# Mutating a helical minibinder against a Pontibacter thioredoxin family protein

The target is a thioredoxin family protein from Pontibacter, or possibly one domain of it.

Target sequence: MQKTGNLTTIHNATDADLRQLLYKHDLVIVKFTDKECKVCKALAPSFEALARQTAYNEVLFLRMDANENPVSRKEVKVSSTPFIATYHKAVLLDCGLVSTREEITRMLTRLLEQKA

The site centres on a target helix bearing R19, Q20, Y23 and K24. Around it lie loop residues D26, K89 and A90, strand residue V91, and a helical stretch carrying V71, K74 and E75.

Starting binder, 77 residues: SAEAEAEREAIYIRRQLYELYREIEANGNKYDRSRYRRAKYLLRRAKRLKRRSPEKKEIAKANIQDAEELIERLESN

A model of the two together, with the target as the first chain:
């Protein structure tokens, strides 16, 4: 299944719908955040800007609250926020704490390298 | 090692569920005996992983739930 690019930028995902999204989209990046995370707020404009870039049209950009989604948080072992996880064909490829746009871009580059 | 084998099994099951999900959707969720047997097979493997590899318990639970959903979709169509 090929979906068009991410036209609405970023989808807010939950434990209820993450795995379905992973099954429908070959390339997915998830940013785990929380309400009191200052770095998350500072990084949000960069994540949004990346989601709009044509280079990433085939990547689904998701945002998940780490406190409201304990199943997903535990599954990827989120230690703190902001935490990024990337998935290729429903399998976790890469994850970690990030603080800069460059770190997110490197993760996106690795994810795009998985395209068949 | 035992951990590496469990990791490979968890990844195998997840990737097979991904492929099966896409096939079922592409065919309108219509019942198909071969796909039904594959979902049952993946369910058995996910249950085995849960029992044999405590460190993969959460991933195995997710795989069980996903396999059960596919079975239900097929049984309903």
């Amino acid at each position: 299944m090929q979906k068009t690019g991410n036209l609405t930028t970023i989808h807010n995902a939950t434990d209820a719908d993450l795995r379905q999204l992973l099954y429908k989209h070959d390339l997915v990046i998830v940013k785990f955040t929380d309400k009191e995370c200052k770095v998350c707020k500072a990084l949000a404009p960069s994540f949004e800007a990346l989601a709009r870039q044509t280079a990433y049209n085939e990547v689904l950009f998701l945002r998940m609250d780490a406190n409201e989604n304990p199943v997903s948080r535990k599954e990827v072992k989120v230690s703190s926020t902001p935490f990024i996880a990337t998935y290729h064909k429903a399998v976790l490829l890469d994850c970690g704490l990030v603080s800069t746009r460059e770190e997110i871009t490197r993760m996106l580059t690795r994810l795009l390298e998985q395209k068949a | 090692s035992a951990e590496a084998e469990a990791e490979r099994e968890a990844i195998y099951i997840r990737r097979q569920l991904y492929e099966l999900y896409r096939e079922i959707e592409a065919n309108g969720n219509k019942y198909d005996r071969s796909r039904y047997r594959r979902a049952k097979y993946l369910l058995r493997r996910a249950k085995r992983l849960k029992r044999r590899s405590p460190e993969k318990k959460e991933i195995a639970k997710a795989n069980i739930q996903d396999a059960e959903e596919l079975i239900e979709r097929l049984e309903s169509n």

Binder helix 1 lays L17, Y18 and Y21 against target Y23, while its R14, R22 and E25 form salt bridges with target E75, D26 and K24, respectively. From helix 3, A62 and D66 meet target R19. All structures and binding outcomes here are computed, with no measurements behind them.

## Step 1: R14→K and Y21→E

The R14→K and Y21→E pair, compared with the starting design, is predicted to reduce affinity. Binder R14 had paired with target E75 and hydrogen-bonded to the A90 backbone, while Y21 lay against target Y23 and K24. The variant cannot be placed reliably; losing either the guanidinium or the ring could be responsible.

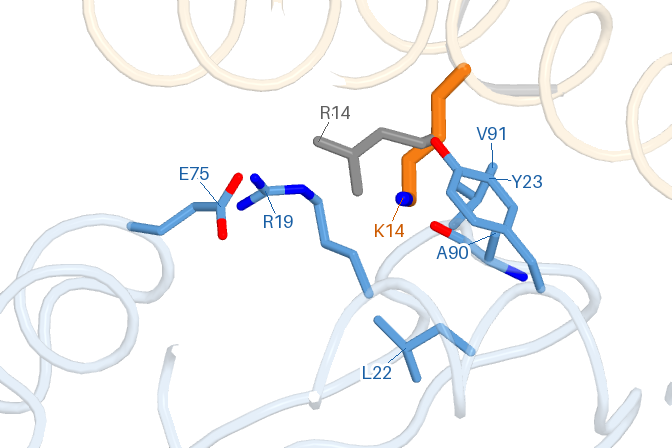
R14→K overlaid on the earlier pose, with the old side chain gray, the new one orange, and target residues including E75 and A90 blue. Each close-up shows one of several predicted models, with close polar atoms joined by dashes; the discussion ignores those that don't recur across predictions.

## Step 2: E55→A

Following E55→A, the complex shows greatly improved predicted binding. Neither side chain at this helix 3 position holds a steady target contact, and binder R15 loses its hydrogen bond to the target K89 backbone, so the contacts do not explain the gain. A55 is carried forward.

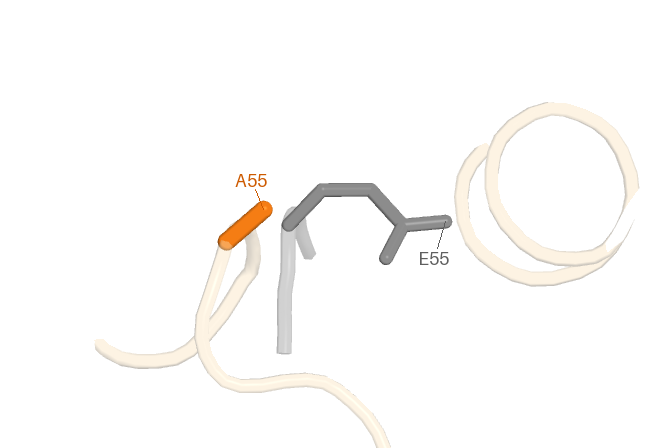
E55→A, with no target residue near enough to draw.

## Step 3: Y21→Q and Q65→Y

The binder is changed by Y21→Q and Q65→Y, and what follows is a large predicted impairment. Binder Y21 had rested on target Q20, Y23 and K24, and Q65 had hydrogen-bonded to target R19. Glutamine offers less packing surface and tyrosine needs more room, but without a trustworthy pose neither can be singled out.

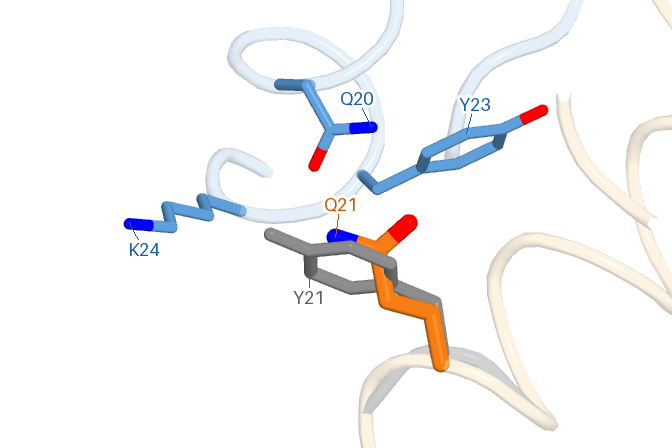
Y21→Q overlaid on the earlier pose, beside target Q20, Y23 and K24.

## Step 4: D66→Y

Under D66→Y, predicted affinity goes down sharply. The binder's aspartate had formed a salt bridge with target R19 and a hydrogen bond with Y23. A bulky, neutral ring cannot supply that charge pairing, which may be why no convincing complex emerges.

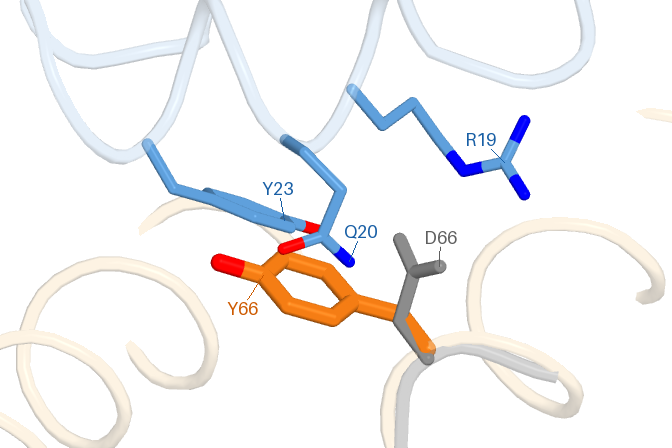
D66→Y superposed on the earlier pose, with target R19, Q20 and Y23.

## Step 5: E58→M, Q65→H and R73→P

Modelled binding by the E58→M, Q65→H and R73→P variant trails far behind the running best. Binder E58 and R73 had only grazed the target, while Q65 hydrogen-bonded to target R19. Proline may disrupt helix 3, though the pose is uncertain and the mutations are not separated.

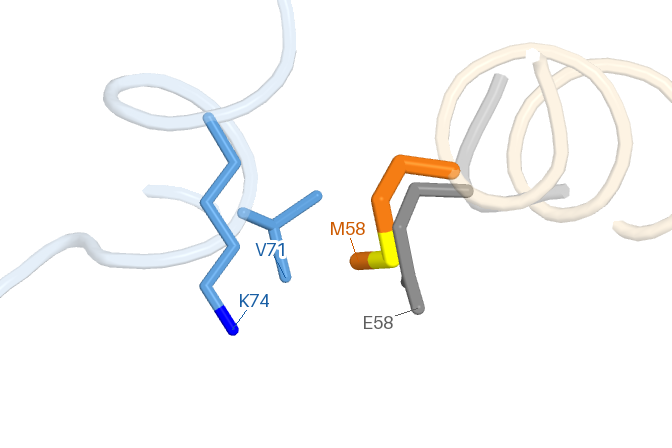
E58→M near target V71 and K74.

## Step 6: L17→K

L17→K, compared with the running best, is predicted to reduce affinity greatly. The leucine had packed against target Y23, and the variant finds no dependable placement. Lysine probably brings a charge where the ring favors a nonpolar neighbour.

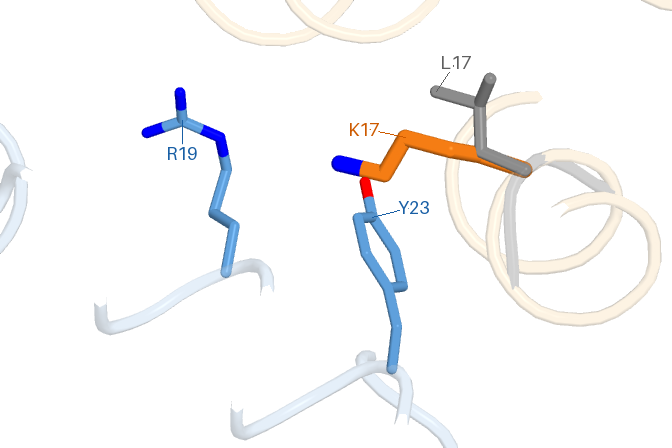
L17→K overlaid on the earlier pose, with target R19 and Y23.

## Step 7: E58→D and A62→L

Following E58→D and A62→L, the complex shows improved computed binding. Binder L62 keeps alanine's contact with target R19 and also reaches V71, where binder D58 and I59 now pack too. Binder D66 gains a hydrogen bond to target Q20, while Q65 loses its bond to R19 and Y21 leaves K24. Better burial of the nonpolar V71 plausibly outweighs those losses. Both mutations are kept.

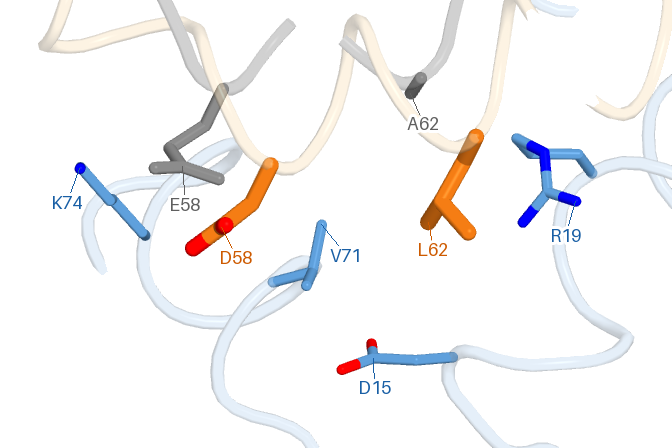
A62→L and E58→D with target D15, R19, V71 and K74.

## Step 8: N63→E

The binder is changed by N63→E, and the predicted result is impaired binding. Asparagine had brushed target R19; glutamate makes no lasting contact despite its complementary charge. Binder Y21 regains target K24, but I59 comes off V71, which may account for the decline.

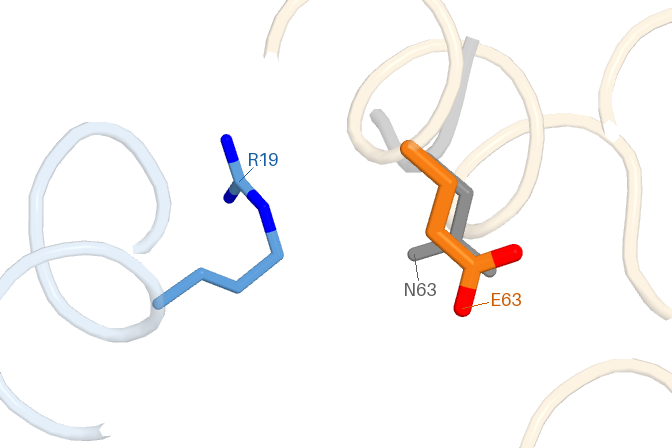
N63→E near target R19.

## Step 9: I11→V, K56→Q and N63→E

Under I11→V, K56→Q and N63→E, expected affinity goes down. The smaller valine still sits on target V91, and binder Q56 and E63 have no steady partners. Again, binder I59 loses its packing against target V71, a possible cause.

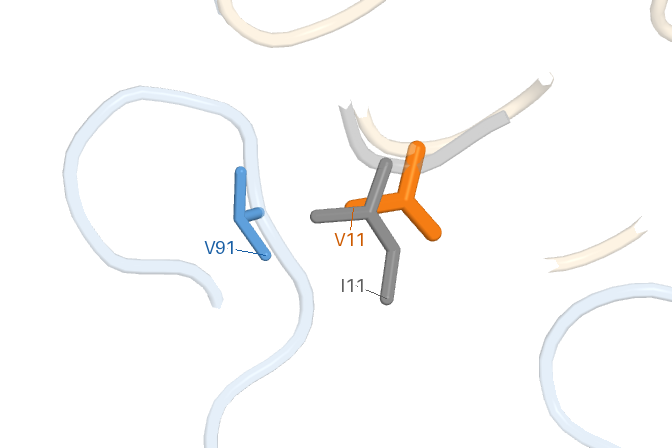
I11→V beside target V91.

## Step 10: I11→V, A39→L and N63→E

Predicted binding by the I11→V, A39→L and N63→E variant surpasses that of the running best, and all three are carried forward. Binder V11 holds target V91, and E63 only skims R19 and Y23. Target K24 gains packing from binder Y21 and a backbone hydrogen bond from R22.

L39, on helix 2, has no steady target contact and may act by adjusting the helical bundle. However, this variant also differs from the previous one in retaining K56, so leucine cannot take sole credit.

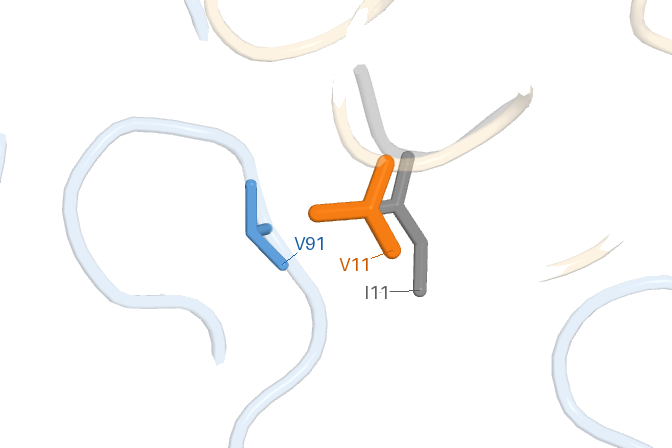
I11→V and target V91.

## Step 11: R22→G and D66→E

R22→G with D66→E, compared with the running best, is predicted to reduce affinity severely. Glycine removes the side chain that bound target D26 and the backbone of Y23 and K24, and may loosen helix 1. Glutamate keeps the charge facing target R19 but lengthens its reach. No reliable pose distinguishes these effects.

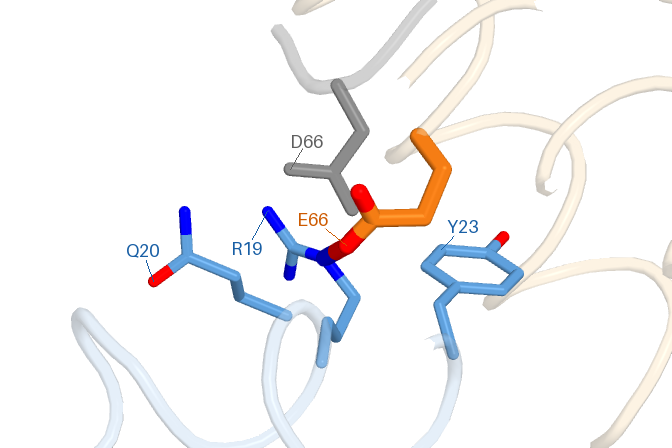
D66→E with target R19, Q20 and Y23.

## Step 12: Y18→V and D58→N

Following Y18→V and D58→N, the modelled complex shows badly impaired binding. Valine still meets target Y23 but gives up tyrosine's packing against K89 and A90 and its hydrogen bond to D26. Neutral N58 loses aspartate's packing against target V71 and its salt bridge with K74. Binder R14 and R15 pick up contacts, but the bridge from R14 to target E75 goes, as does the contact of I59 with V71.

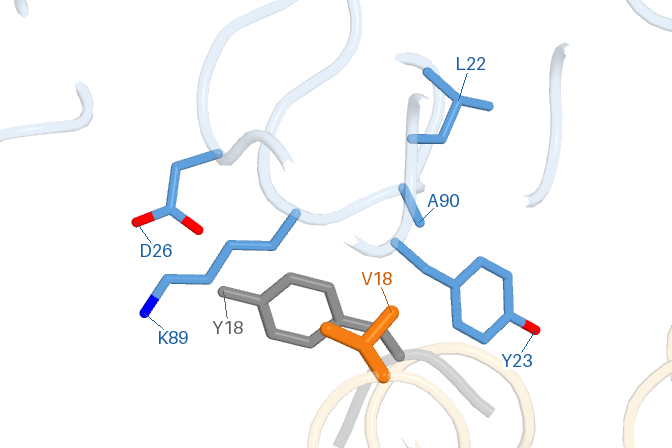
Y18→V among target Y23, D26, K89 and A90.

## Step 13: A55→E, D58→E and E63→N

The binder is changed by A55→E, D58→E and E63→N, each restoring a starting residue. What follows is a large predicted impairment. Binder E58 still touches target V71 but lacks the K74 salt bridge, position 55 only grazes K74 either way, and N63 has no steady partner. Undoing the favorable mutation of step 2 likely contributes.

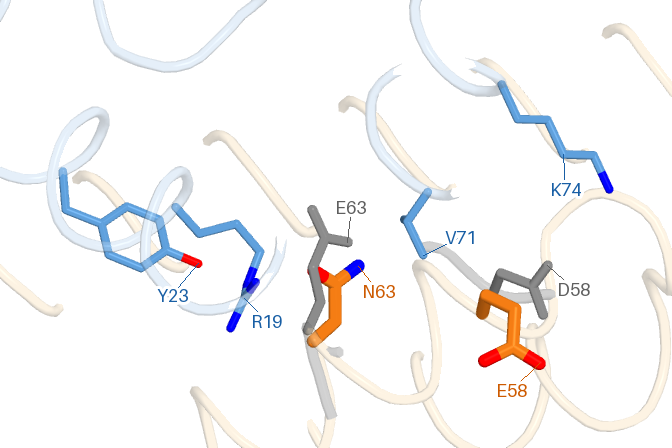
D58→E and E63→N with target R19, Y23, V71 and K74.

## Step 14: L17→M, R22→D and D66→E

Under L17→M, R22→D and D66→E, computed affinity falls steeply. Aspartate would put a negative charge where arginine had paired with target D26, and the other mutations reshape side chains that lay against target Y23. The variant has no well-defined placement, so repulsion remains an inference.

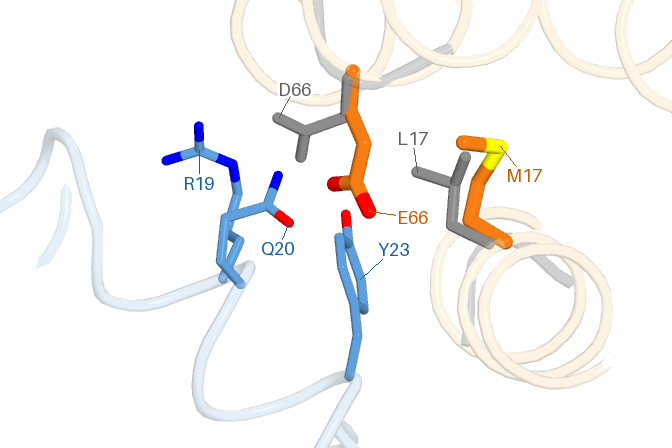
D66→E and L17→M overlaid on the earlier pose, with target R19, Q20 and Y23.

## Step 15: Y21→M

Predicted binding by the Y21→M variant falls far short of the running best. Tyrosine had hydrogen-bonded to target Q20 while lying against Y23 and K24. Methionine yields no credible pose, suggesting that hydrophobicity is insufficient and that the ring, its hydroxyl or both matter.

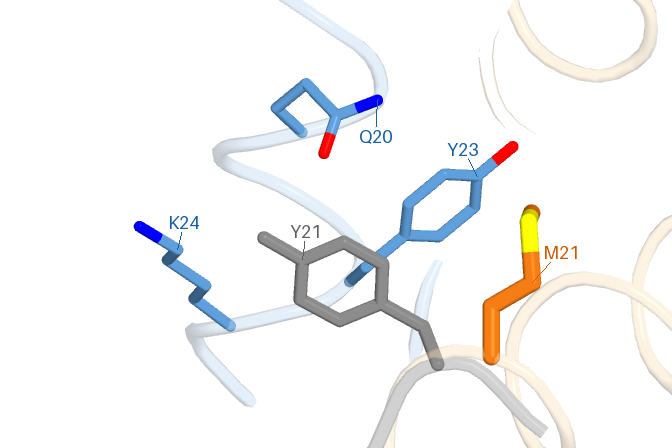
Y21→M superposed on the earlier pose, beside target Q20, Y23 and K24.

## Step 16: V11→A and R22→E

V11→A with R22→E, compared with the running best, is predicted to weaken binding greatly. Alanine scarcely reaches target V91, and glutamate turns the salt bridge with target D26 into a close approach of like charges. Both changes look costly, and added packing by binder R14 and R15 does not compensate.

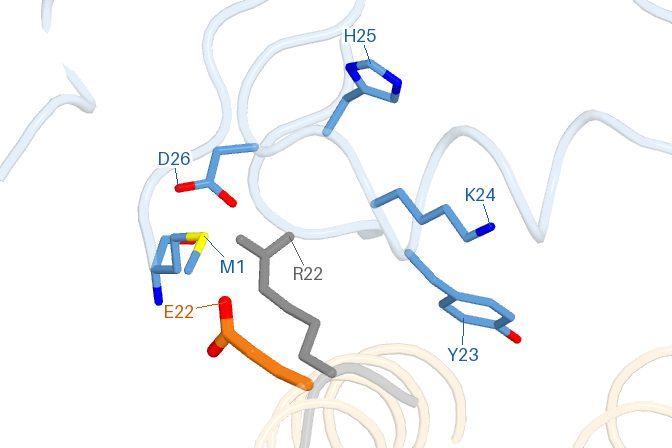
R22→E near target Y23, K24, H25 and D26.

## Step 17: Y18→H and E25→L

Following Y18→H and E25→L, the complex shows much poorer predicted binding. The local contacts do not explain it: histidine keeps tyrosine's partners, and leucine adds packing against target K24. Elsewhere, despite some gains, binder R22 loses its bond to the target Y23 backbone, and D58 and I59 leave V71, so the binder may have shifted.

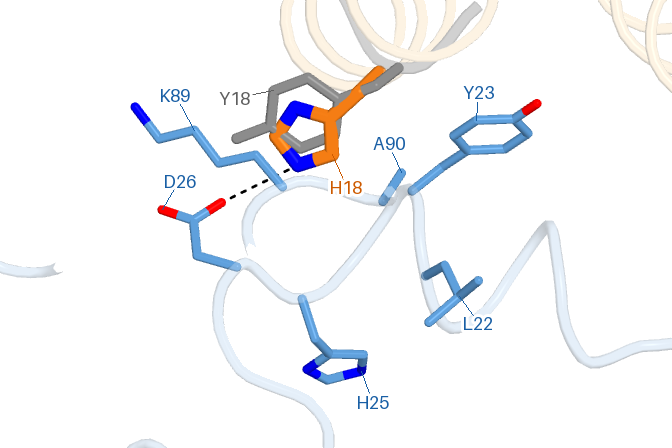
Y18→H among target Y23, D26, K89 and A90.

## Step 18: L62→I and D66→Q

The binder is changed by L62→I and D66→Q, and predicted binding suffers heavily. Glutamine removes the charge paired with target R19, while β-branched isoleucine may span R19 and V71 less well than leucine. With the pose unresolved, either could contribute.

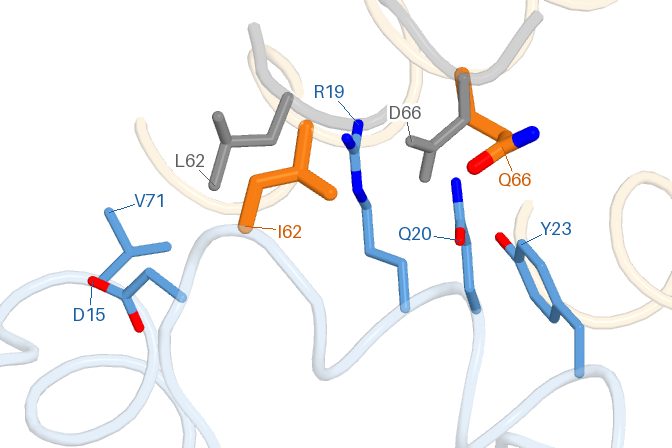
D66→Q and L62→I with target R19, Q20, Y23 and V71.

## Step 19: R15→V, L17→D and L62→E

Under R15→V, L17→D and L62→E, expected affinity drops sharply. Binder R15 had been peripheral, but the leucines covered target Y23, R19 and V71. Burying carboxylates in their place is probably expensive, although the variant cannot be positioned with confidence.

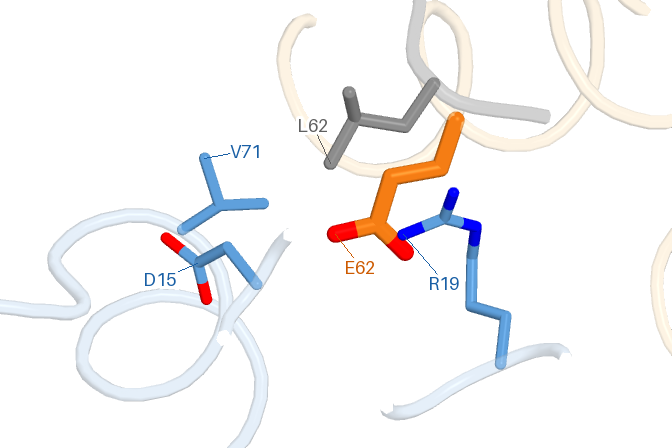
L62→E overlaid on the earlier pose, with target D15, R19 and V71.

## What this target wants from a binder

The best design comes from step 10 and carries I11→V, A39→L, E55→A, E58→D, A62→L and N63→E. It is predicted to bind far better than the start, with a confidently modelled interface.

Final sequence: SAEAEAEREAVYIRRQLYELYREIEANGNKYDRSRYRRLKYLLRRAKRLKRRSPAKKDIAKLEIQDAEELIERLESN

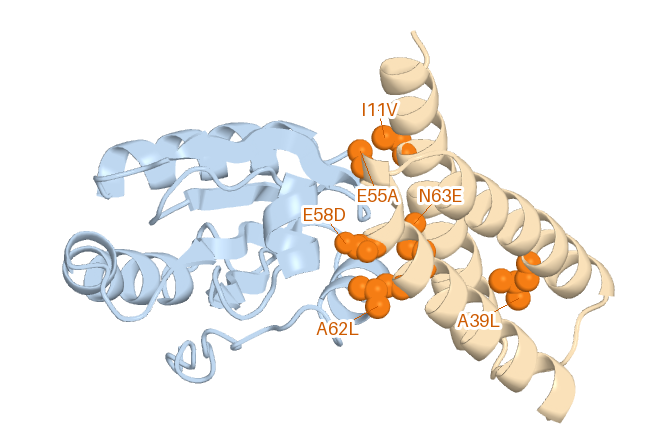
The final complex, with the target pale blue, the binder pale orange, and side chains that differ from the start as orange spheres.

The predictions favor surrounding target Y23 with a nonpolar L17, tyrosines at 18 and 21, and an aspartate at 66 that also pairs with target R19. Single mutations support positions 17, 21 and 66; the case for 18 rests on combined changes. Around this centre, they favor arginines at 14 and 22 facing target E75 and D26, and valine or isoleucine at 11 against V91.

On helix 3, the favored design covers target V71 with D58, I59 and L62, and pairs D58 with target K74. Alanine is strongly preferred to glutamate at 55, despite making little contact.

The predictions argue against charges at binder positions 17 or 62, an acid facing target D26, replacing Y21 or D66, and proline or glycine within the contacting helices, though several of these were tried only alongside other mutations.